Student: The target is 3-oxoacyl-(acyl-carrier-protein) synthase from Owenweeksia hongkongensis.

Target sequence: MTDLNVTSWSKITSVGIWQDGKPVLHFNEDKDASSKLKSAYKELGLSYPKFFKMDGLCKIGLLASELLLDSEVKEKYEDDEIALILSNNHSSLQSDADHVKQYTEGSASPAVFVYTLPNIVIGEICIRHKLLGESNFYIFEDFRSNQLLEQASLLMNTTPTKACLVGWLEYYENTFEAVFFLLEKEGANPATIQLLDTIKDTQY

Starting nanobody binder: EVKLVESGGGLVQPGGSLRLSCAASGSTSRFYIMGWYRQTPGKQRDLVADIPSYGSANYGDSVKGRFTISRDNTKNTVYLQMNSLKPEDTAVYYCYGWLGRNRDYWGQGTQVTVSS

Backbone model:
């Protein structure tokens, strides 16, 4: 259960970039991942040279978050009111990990362990957008919309959080995927497992 | 202030051709999608065609093969070449632009009338 709404989403794959079901950019299939992401940086009009020092996972995370954390969103919320909840299937040994540990950072809620892993992707996004709120990174075997929604609802109810940027991202060789959702208290599209799974599973 | 300004509408005989143009101003960013919708009285606006900055154009079924959309990204301008016009193409044509998330923009509309 959540009283949250998906007010926008972004999806970046090796074939293109979409936001809210509309195409932002189609990649040239003849280019490698590095060239594709360079073109995305240019077409989105970013002016953030640190981008070129990032690895591929950080690049897709930054691009996906950039589409959602525009000036309107950042003016709407204080720095500690936007939470960042990311998840990944680590392509190495983590693929065997049915054992995702979670814990709650907070004084009163002992029921769930959430590992707050310092991950470069979270750090780069928080630095880019000056986010000072809650941030968590989860390792799942696959996309777990129900667990991500539970964590977003928990933060909304127990911290100053008023919006959540929830994401899934993978980067392996020349293929990549990032699917990010902006969850807010007001909106027209309730944040349901079915909606998140439909967006994640739809091929464009 | 983002503004879309259409031109090129008018009266034409069946079988004729028209070219619509729409220029965008006031945006520092390139529109991710530009396009055309049309509306007849009492009906909702229908997609005629749209085109992303890069990628394939999309067309409404009733105009496929007759209309061609194109854009000039350096001028932030979109065009609609309308050939083999029919009376049922009579409508107000609206330019559309999308800059991401909740930033949809519409022109004022230009009348196209196909009548003998």
């Amino acid at each position: 259960m959540t009283d949250l709404n998906v007010t926008s989403w972004s999806k970046i794959t090796s074939v293109g970039i979409w936001q809210d079901g509309k195409p932002v950019l189609h990649f040239n299939e003849d280019k490698d991942a590095s060239s594709k992401l360079k073109s995305a940086y240019k077409e989105l009009g970013l002016s953030y040279p640190k981008f070129f020092k990032m690895d591929g996972l950080c690049k897709i995370g930054l691009l996906a978050s950039e589409l959602l954390l525009d000036s309107e969103v950042k003016e709407k919320y204080e720095d500690d009111e936007i939470a960042l909840i990311l998840s990944n299937n680590h392509s190495s040994l983590q693929s065997d990990a049915d054992h995702v540990k979670q814990y709650t950072e907070g004084s009163a809620s002992p029921a769930v362990f959430v590992y707050t892993l310092p991950n470069i992707v979270i750090g780069e996004i928080c630095i880019r957008h000056k986010l000072l709120g809650e941030s968590n990174f989860y390792i799942f075997e696959d996309f777990r919309s129900n667990q991500l929604l539970e964590q977003a609802s928990l933060l909304m109810n127990t911290t100053p959080t008023k919006a959540c940027l929830v994401g899934w991202l993978e980067y392996y060789e020349n293929t990549f995927e990032a699917v990010f959702f902006l969850l807010e208290k007001e909106g027209a599209n309730p944040a349901t497992i079915q909606l998140l799974d439909t967006i994640k599973d739809t091929q464009y | 202030e983002v503004k879309l300004v259409e031109s090129g509408g008018g009266l034409v005989q069946p079988g004729g051709s028209l070219r619509l143009s729409c220029a965008a101003s006031g945006s520092t960013s390139r529109f991710y999608i530009m396009g055309w919708y049309r509306q007849t009285p009492g009906k909702q606006r229908d997609l005629v065609a749209d085109i992303p900055s890069y990628g394939s154009a999309n067309y409404g079924d009733s105009v496929k093969g007759r209309f061609t959309i194109s854009r000039d990204n350096t001028k932030n301008t979109v065009y609609l070449q309308m050939n083999s016009l029919k009376p049922e193409d009579t409508a107000v044509y609206y330019c559309y632009g999308w800059l991401g998330r909740n930033r949809d923009y519409w022109g004022q509309g230009t009348q196209v009338t196909v009548s003998s």

Tutor: The structures are modelled, so every binding effect is a prediction, not a measurement.

Student: Binder Y32 rests against target V24, P52 against target P23, and D104 forms a salt bridge with target K22. Is Y32R+P52W+D104E affinity-enhancing, affinity-reducing or affinity-neutral?

Tutor: Strongly affinity-reducing, by prediction. No reliable binding geometry emerges, so contacts cannot single out a cause. Charge beside the target's valine, added bulk and a longer acid could each contribute.

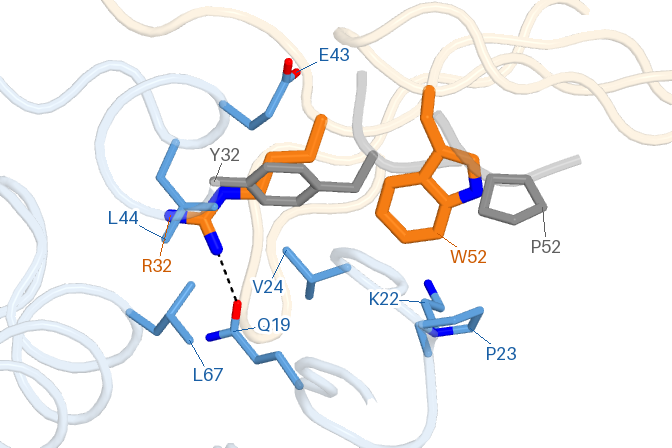
Y32R and P52W near target P23 and V24, with old side chains gray, new ones orange and target residues blue. Throughout, dashed lines are the polar contacts of just the one model drawn; only those that persist from model to model count as bonds in the text.

Student: Binder Y54 touches target L25 and hydrogen-bonds to target E43, while G100 grazes target Q19. Binder R101 meets the target at S8, makes a backbone hydrogen bond with Q19, and salt-bridges D70 and E72. Does Y54N+G100D+R101K lose affinity?

Tutor: Yes, much predicted affinity is lost, and the binder's placement becomes uncertain. Lysine may not span two acids as arginine can, and the new aspartate may repel them.

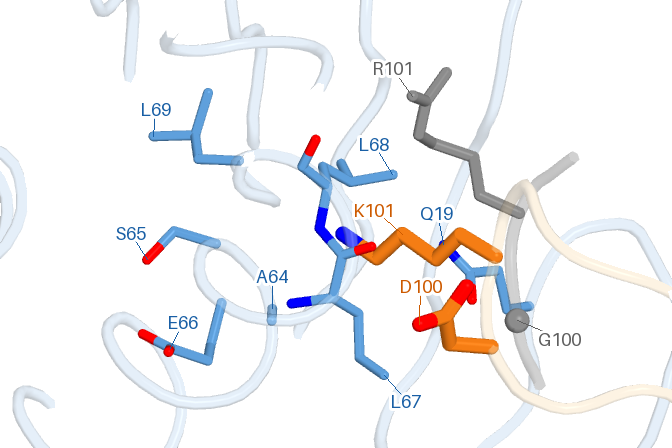
R101K and G100D, overlaid on the earlier pose, near target Q19, L67 and L68.

Student: Binder I33 lies against target K22 and P23, and Y54 against target L25 and E43. Does I33V+Y54F make a better or worse binder?

Tutor: A worse one, as modelled. V33 only brushes target P23, and F54 keeps target L25 but loses E43. The shorter side chain and missing hydroxyl probably cost packing and a hydrogen bond.

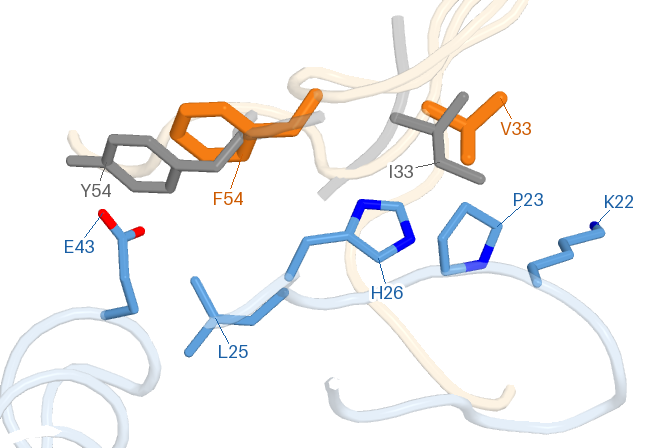
Y54F and I33V beside target K22, P23, L25 and E43.

Student: Binder W98 covers target Q19, K22 and V24, P52 meets target P23, and D104 pairs with target K22. What is your best estimate for P52F+W98F+D104R?

Tutor: Binding weakens greatly, by this prediction, with no dependable pose. Arginine may repel the target's lysine, and phenylalanine offers less surface than tryptophan.

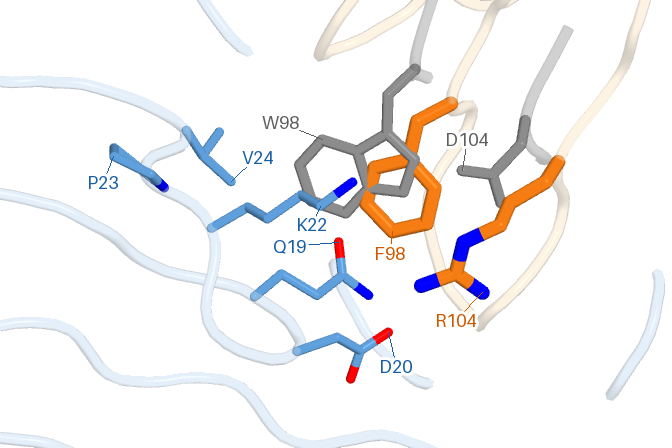
W98F and D104R near target Q19, K22 and V24.

Student: Binder R30 pairs with target E43, W98 lies across target Q19, K22 and V24, and R101 pairs with target D70 and E72. Predict how R30H+W98Q+R101E affects complex formation.

Tutor: It is predicted to be heavily disfavoured, and the contacts are unresolved. Removing a broad ring while pointing an acid toward two target acids is a plausible explanation.

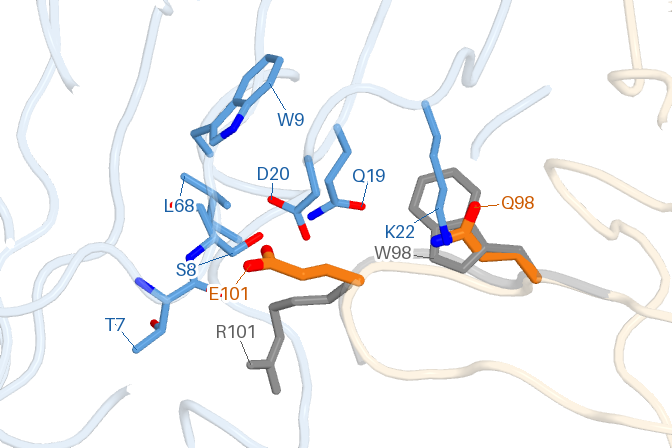
R101E and W98Q, overlaid on the earlier pose, near target S8, Q19 and K22.

Student: Categorise I33W+R101N, which replaces the isoleucine on target K22 and P23 and the arginine at target D70 and E72.

Tutor: Sharply affinity-reducing in the model, with no settled arrangement. Asparagine cannot form salt bridges, and tryptophan may crowd the isoleucine's space.

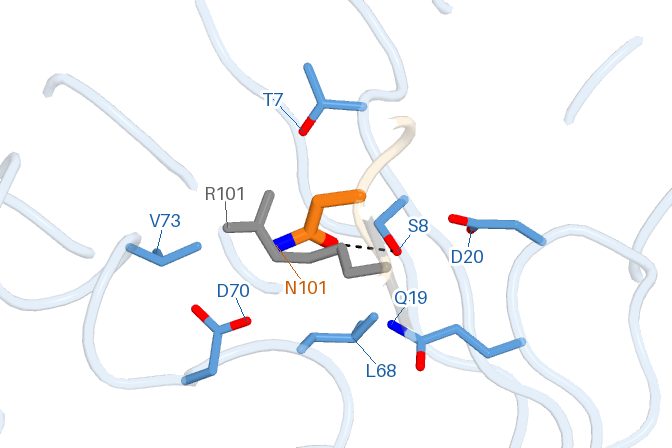
R101N near target S8, Q19 and D70.

Student: Binder G100 skims target Q19, R101 engages target D70 and E72, and D104 engages target K22. Does G100E+R101K+D104I lose affinity?

Tutor: Yes, a large loss is predicted, without a trustworthy pose. Keeping a positive charge at binder 101 is insufficient here, perhaps because an acid arrives next door and target K22 loses its partner.

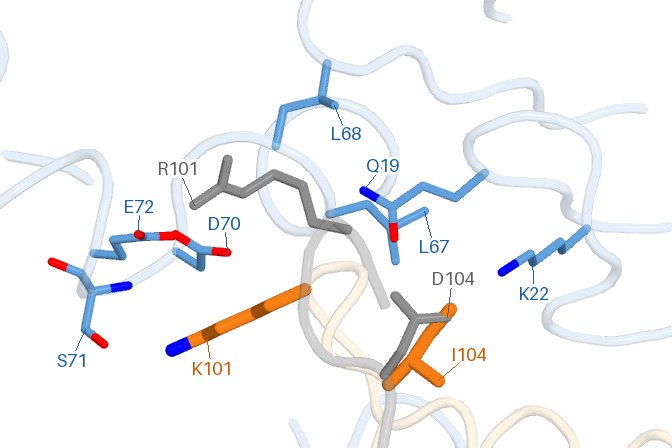
R101K and D104I, overlaid on the earlier pose, near target K22, D70 and E72.

Student: Binder R30 pairs with target E43, R101 with target D70 and E72, and N102 just reaches that E72. Is R30Q+R101L+N102G a better or worse binder?

Tutor: A far worse one is expected, and its position is unclear. Both arginines' charges disappear, and glycine may loosen the CDR3 loop.

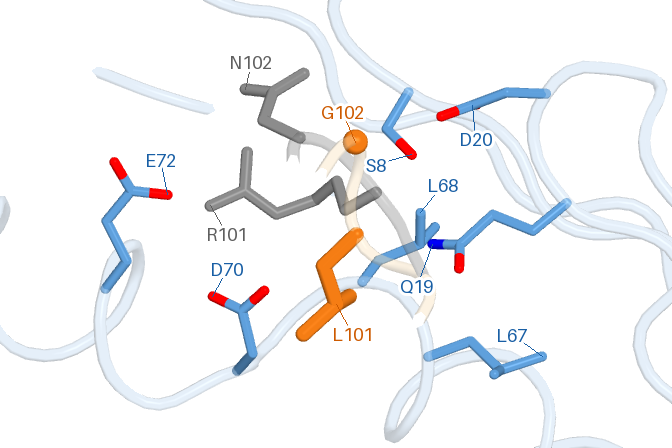
R101L and N102G, overlaid on the earlier pose, near target D70 and E72.

Student: R30Q+P52V+G100P changes the residues that bridge to target E43, lean on target P23 and graze target Q19. Would you estimate that it strengthens, weakens or preserves binding?

Tutor: It roughly preserves predicted binding, so the start remains the incumbent. Q30 has no stable contact, V52 brushes target V24, and P100 rests on target Q19. Elsewhere, packing shifts with both gains and losses. The R30 salt bridge seems dispensable, which points toward R101L or N102G in the previous variant.

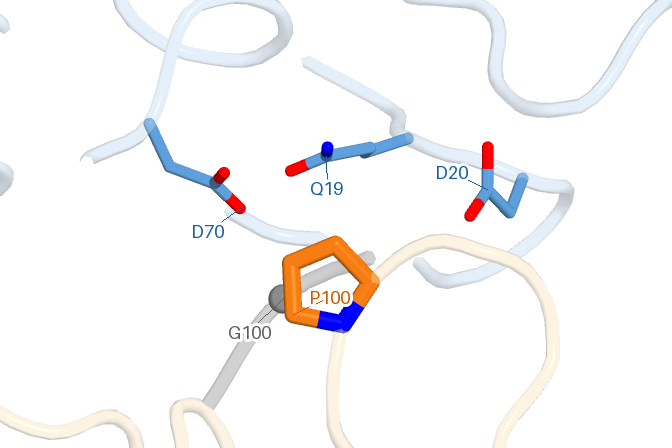
G100P near target Q19, D20 and D70.

Student: Binder Y32 touches target V24, Y54 target L25 and E43, and W98 target Q19, K22 and V24. Predict complex formation for Y32F+Y54R+W98E.

Tutor: It is predicted to be strongly disfavoured, with no credible placement. Glutamate probably cannot replace tryptophan's flat packing surface, though the other edits may contribute.

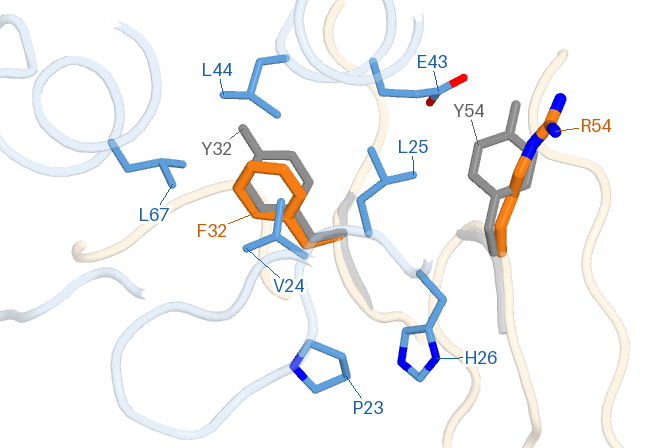
Y54R and Y32F, overlaid on the earlier pose, near target V24, L25 and E43.

Student: Binder R30 salt-bridges target E43, and Y96 hydrogen-bonds to target K22. How would you categorise R30K+Y96R?

Tutor: Severely affinity-reducing, as computed. K30 retains the bridge, but R96 puts positive charge beside target K22. Binder D104 loses its bridge to that lysine, and W98 loses target V24. Repulsion likely outweighs the packing gained on target L44 and L68.

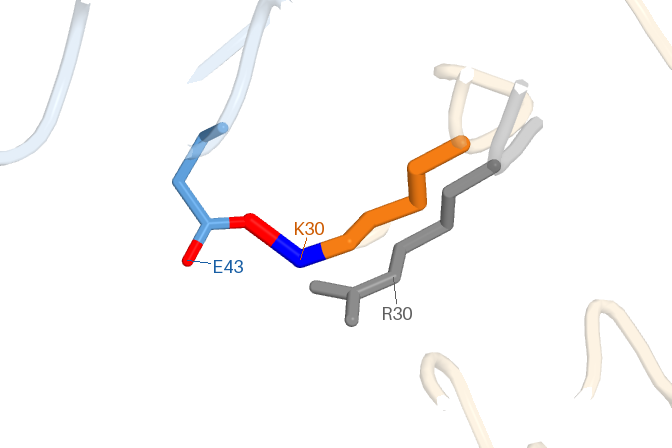
R30K beside target E43.

Student: Binder P52 sits on target P23, Y54 meets target L25 and E43, and G100 skims target Q19. Does P52L+Y54N+G100L lose affinity?

Tutor: No, it gains predicted affinity and becomes the incumbent. L52 spans target P23, L25 and H26, L100 reaches target L67, and binder Y32 adds target L44. N54 keeps target L25 but not the E43 hydrogen bond. Broader nonpolar packing probably compensates, though no edit is isolated.

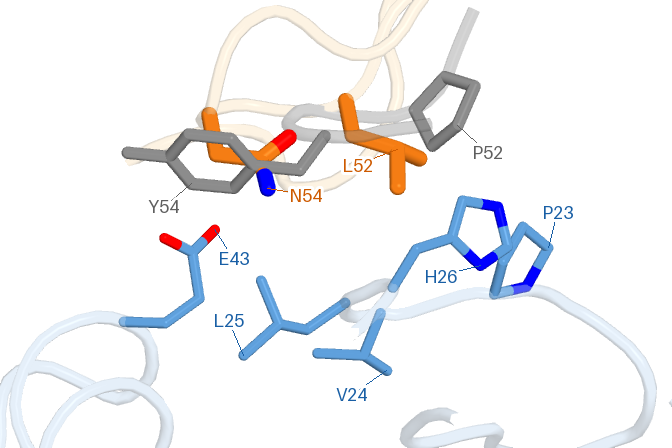
Y54N and P52L beside target P23, L25, H26 and E43.

Student: Binder Y32 now touches target V24, E43 and L44, L100 touches target L67, and R101 still bridges target D70 and E72. Does Y32L+L100R+R101L make the incumbent better or worse?

Tutor: Much worse, by prediction, with no reliable geometry. An arginine one position earlier apparently cannot stand in for R101, at least with the Y32 ring also gone.

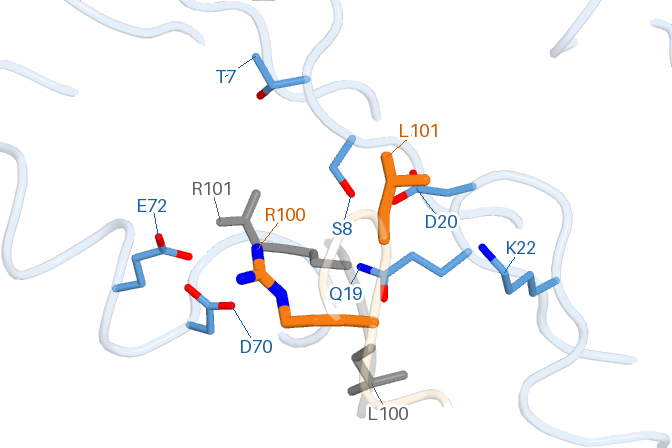
R101L and L100R, overlaid on the earlier pose, near target Q19, D70 and E72.

Student: Besides those bridges, binder R101 contacts target S8 and Q19, while N102 grazes target E72. What is your estimate for R101F+N102Q?

Tutor: Modelled binding weakens drastically, and no pose is convincing. Phenylalanine supplies bulk without charge, which presumably suits this acidic patch poorly.

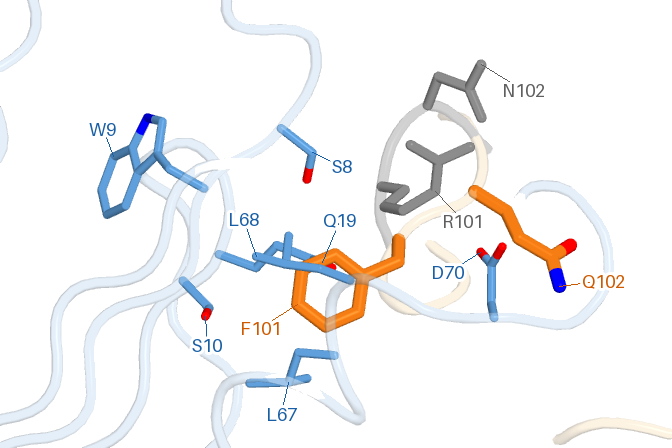
R101F and N102Q, overlaid on the earlier pose, near target S8, Q19 and D70.

Student: Binder S56 hardly reaches target H26, and L100 rests on target L67. Predict the effect of S56E+L100G on complex formation.

Tutor: It is predicted to be favoured, making this variant the incumbent. E56 lies against target H26 and hydrogen-bonds to it, while G100 only brushes target Q19. Binder Y32 picks up target L67, and R101 adds target V73. Glutamate's longer reach plausibly helps, although restoring glycine may also let the loop settle.

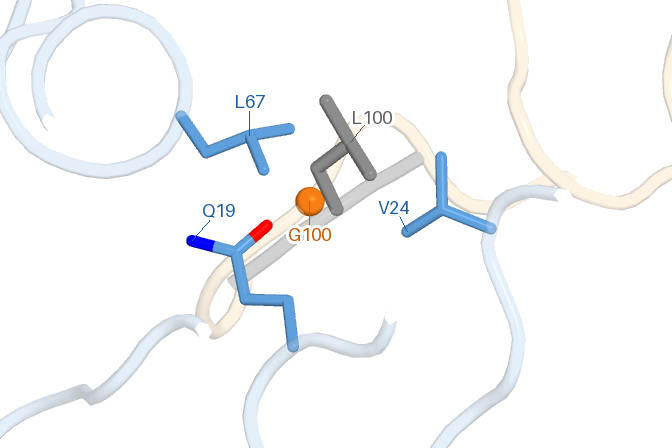
L100G near target Q19, V24 and L67.

Student: Binder Y32 contacts target V24 and L67, and L52 contacts target P23 and H26. Categorise Y32F+L52F.

Tutor: Strongly affinity-reducing in the prediction, so the incumbent stays. Both rings keep those contacts, F32 adds target E43 and L44, and binder R30 gains a hydrogen bond to the backbone of target K42. The contacts do not explain this loss.

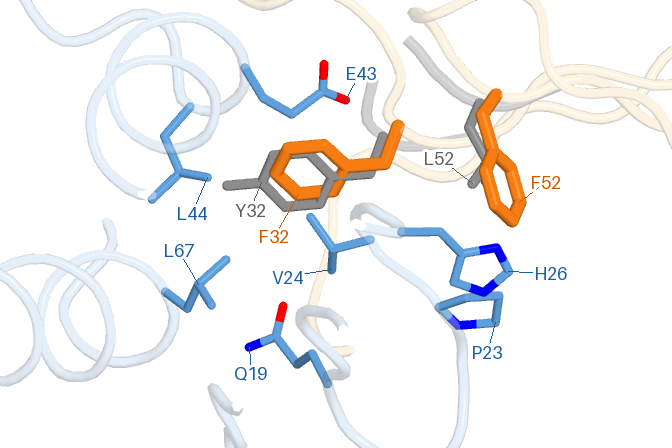
Y32F and L52F near target P23, V24, H26 and L67.

Student: Which design is best overall?

Tutor: The one carrying P52L+Y54N+S56E, with position 100 back to glycine. It is predicted to bind far better than the start, and its interface is modelled with confidence.

Final sequence: EVKLVESGGGLVQPGGSLRLSCAASGSTSRFYIMGWYRQTPGKQRDLVADILSNGEANYGDSVKGRFTISRDNTKNTVYLQMNSLKPEDTAVYYCYGWLGRNRDYWGQGTQVTVSS

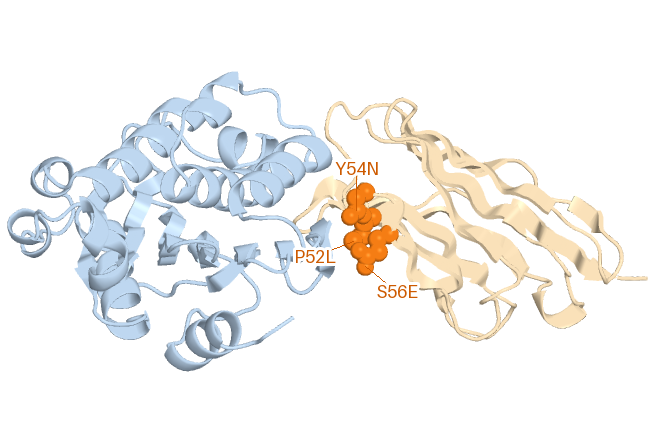
The final complex, target pale blue and binder pale orange, with side chains that differ from the start as orange spheres.

Student: What does this target want from a binder?

Tutor: The predictions favour arginine at binder 101, facing target D70 and E72, and tryptophan at 98, covering target Q19, K22 and V24. Every variant replacing either fares far worse, though always alongside other edits. Target K22 suits a hydrogen-bonding tyrosine at binder 96 and an aspartate at 104.

Along the target strand from P23 to H26, they favour nonpolar packing from binder Y32, I33 and L52, with E56 hydrogen-bonding to the histidine. The bonds from binder 30 and 54 to target E43 appear expendable. The predictions argue against positive charge beside target K22, removing the arginine from the acidic patch, and aromatic bulk at binder 52, which appears only in much poorer variants.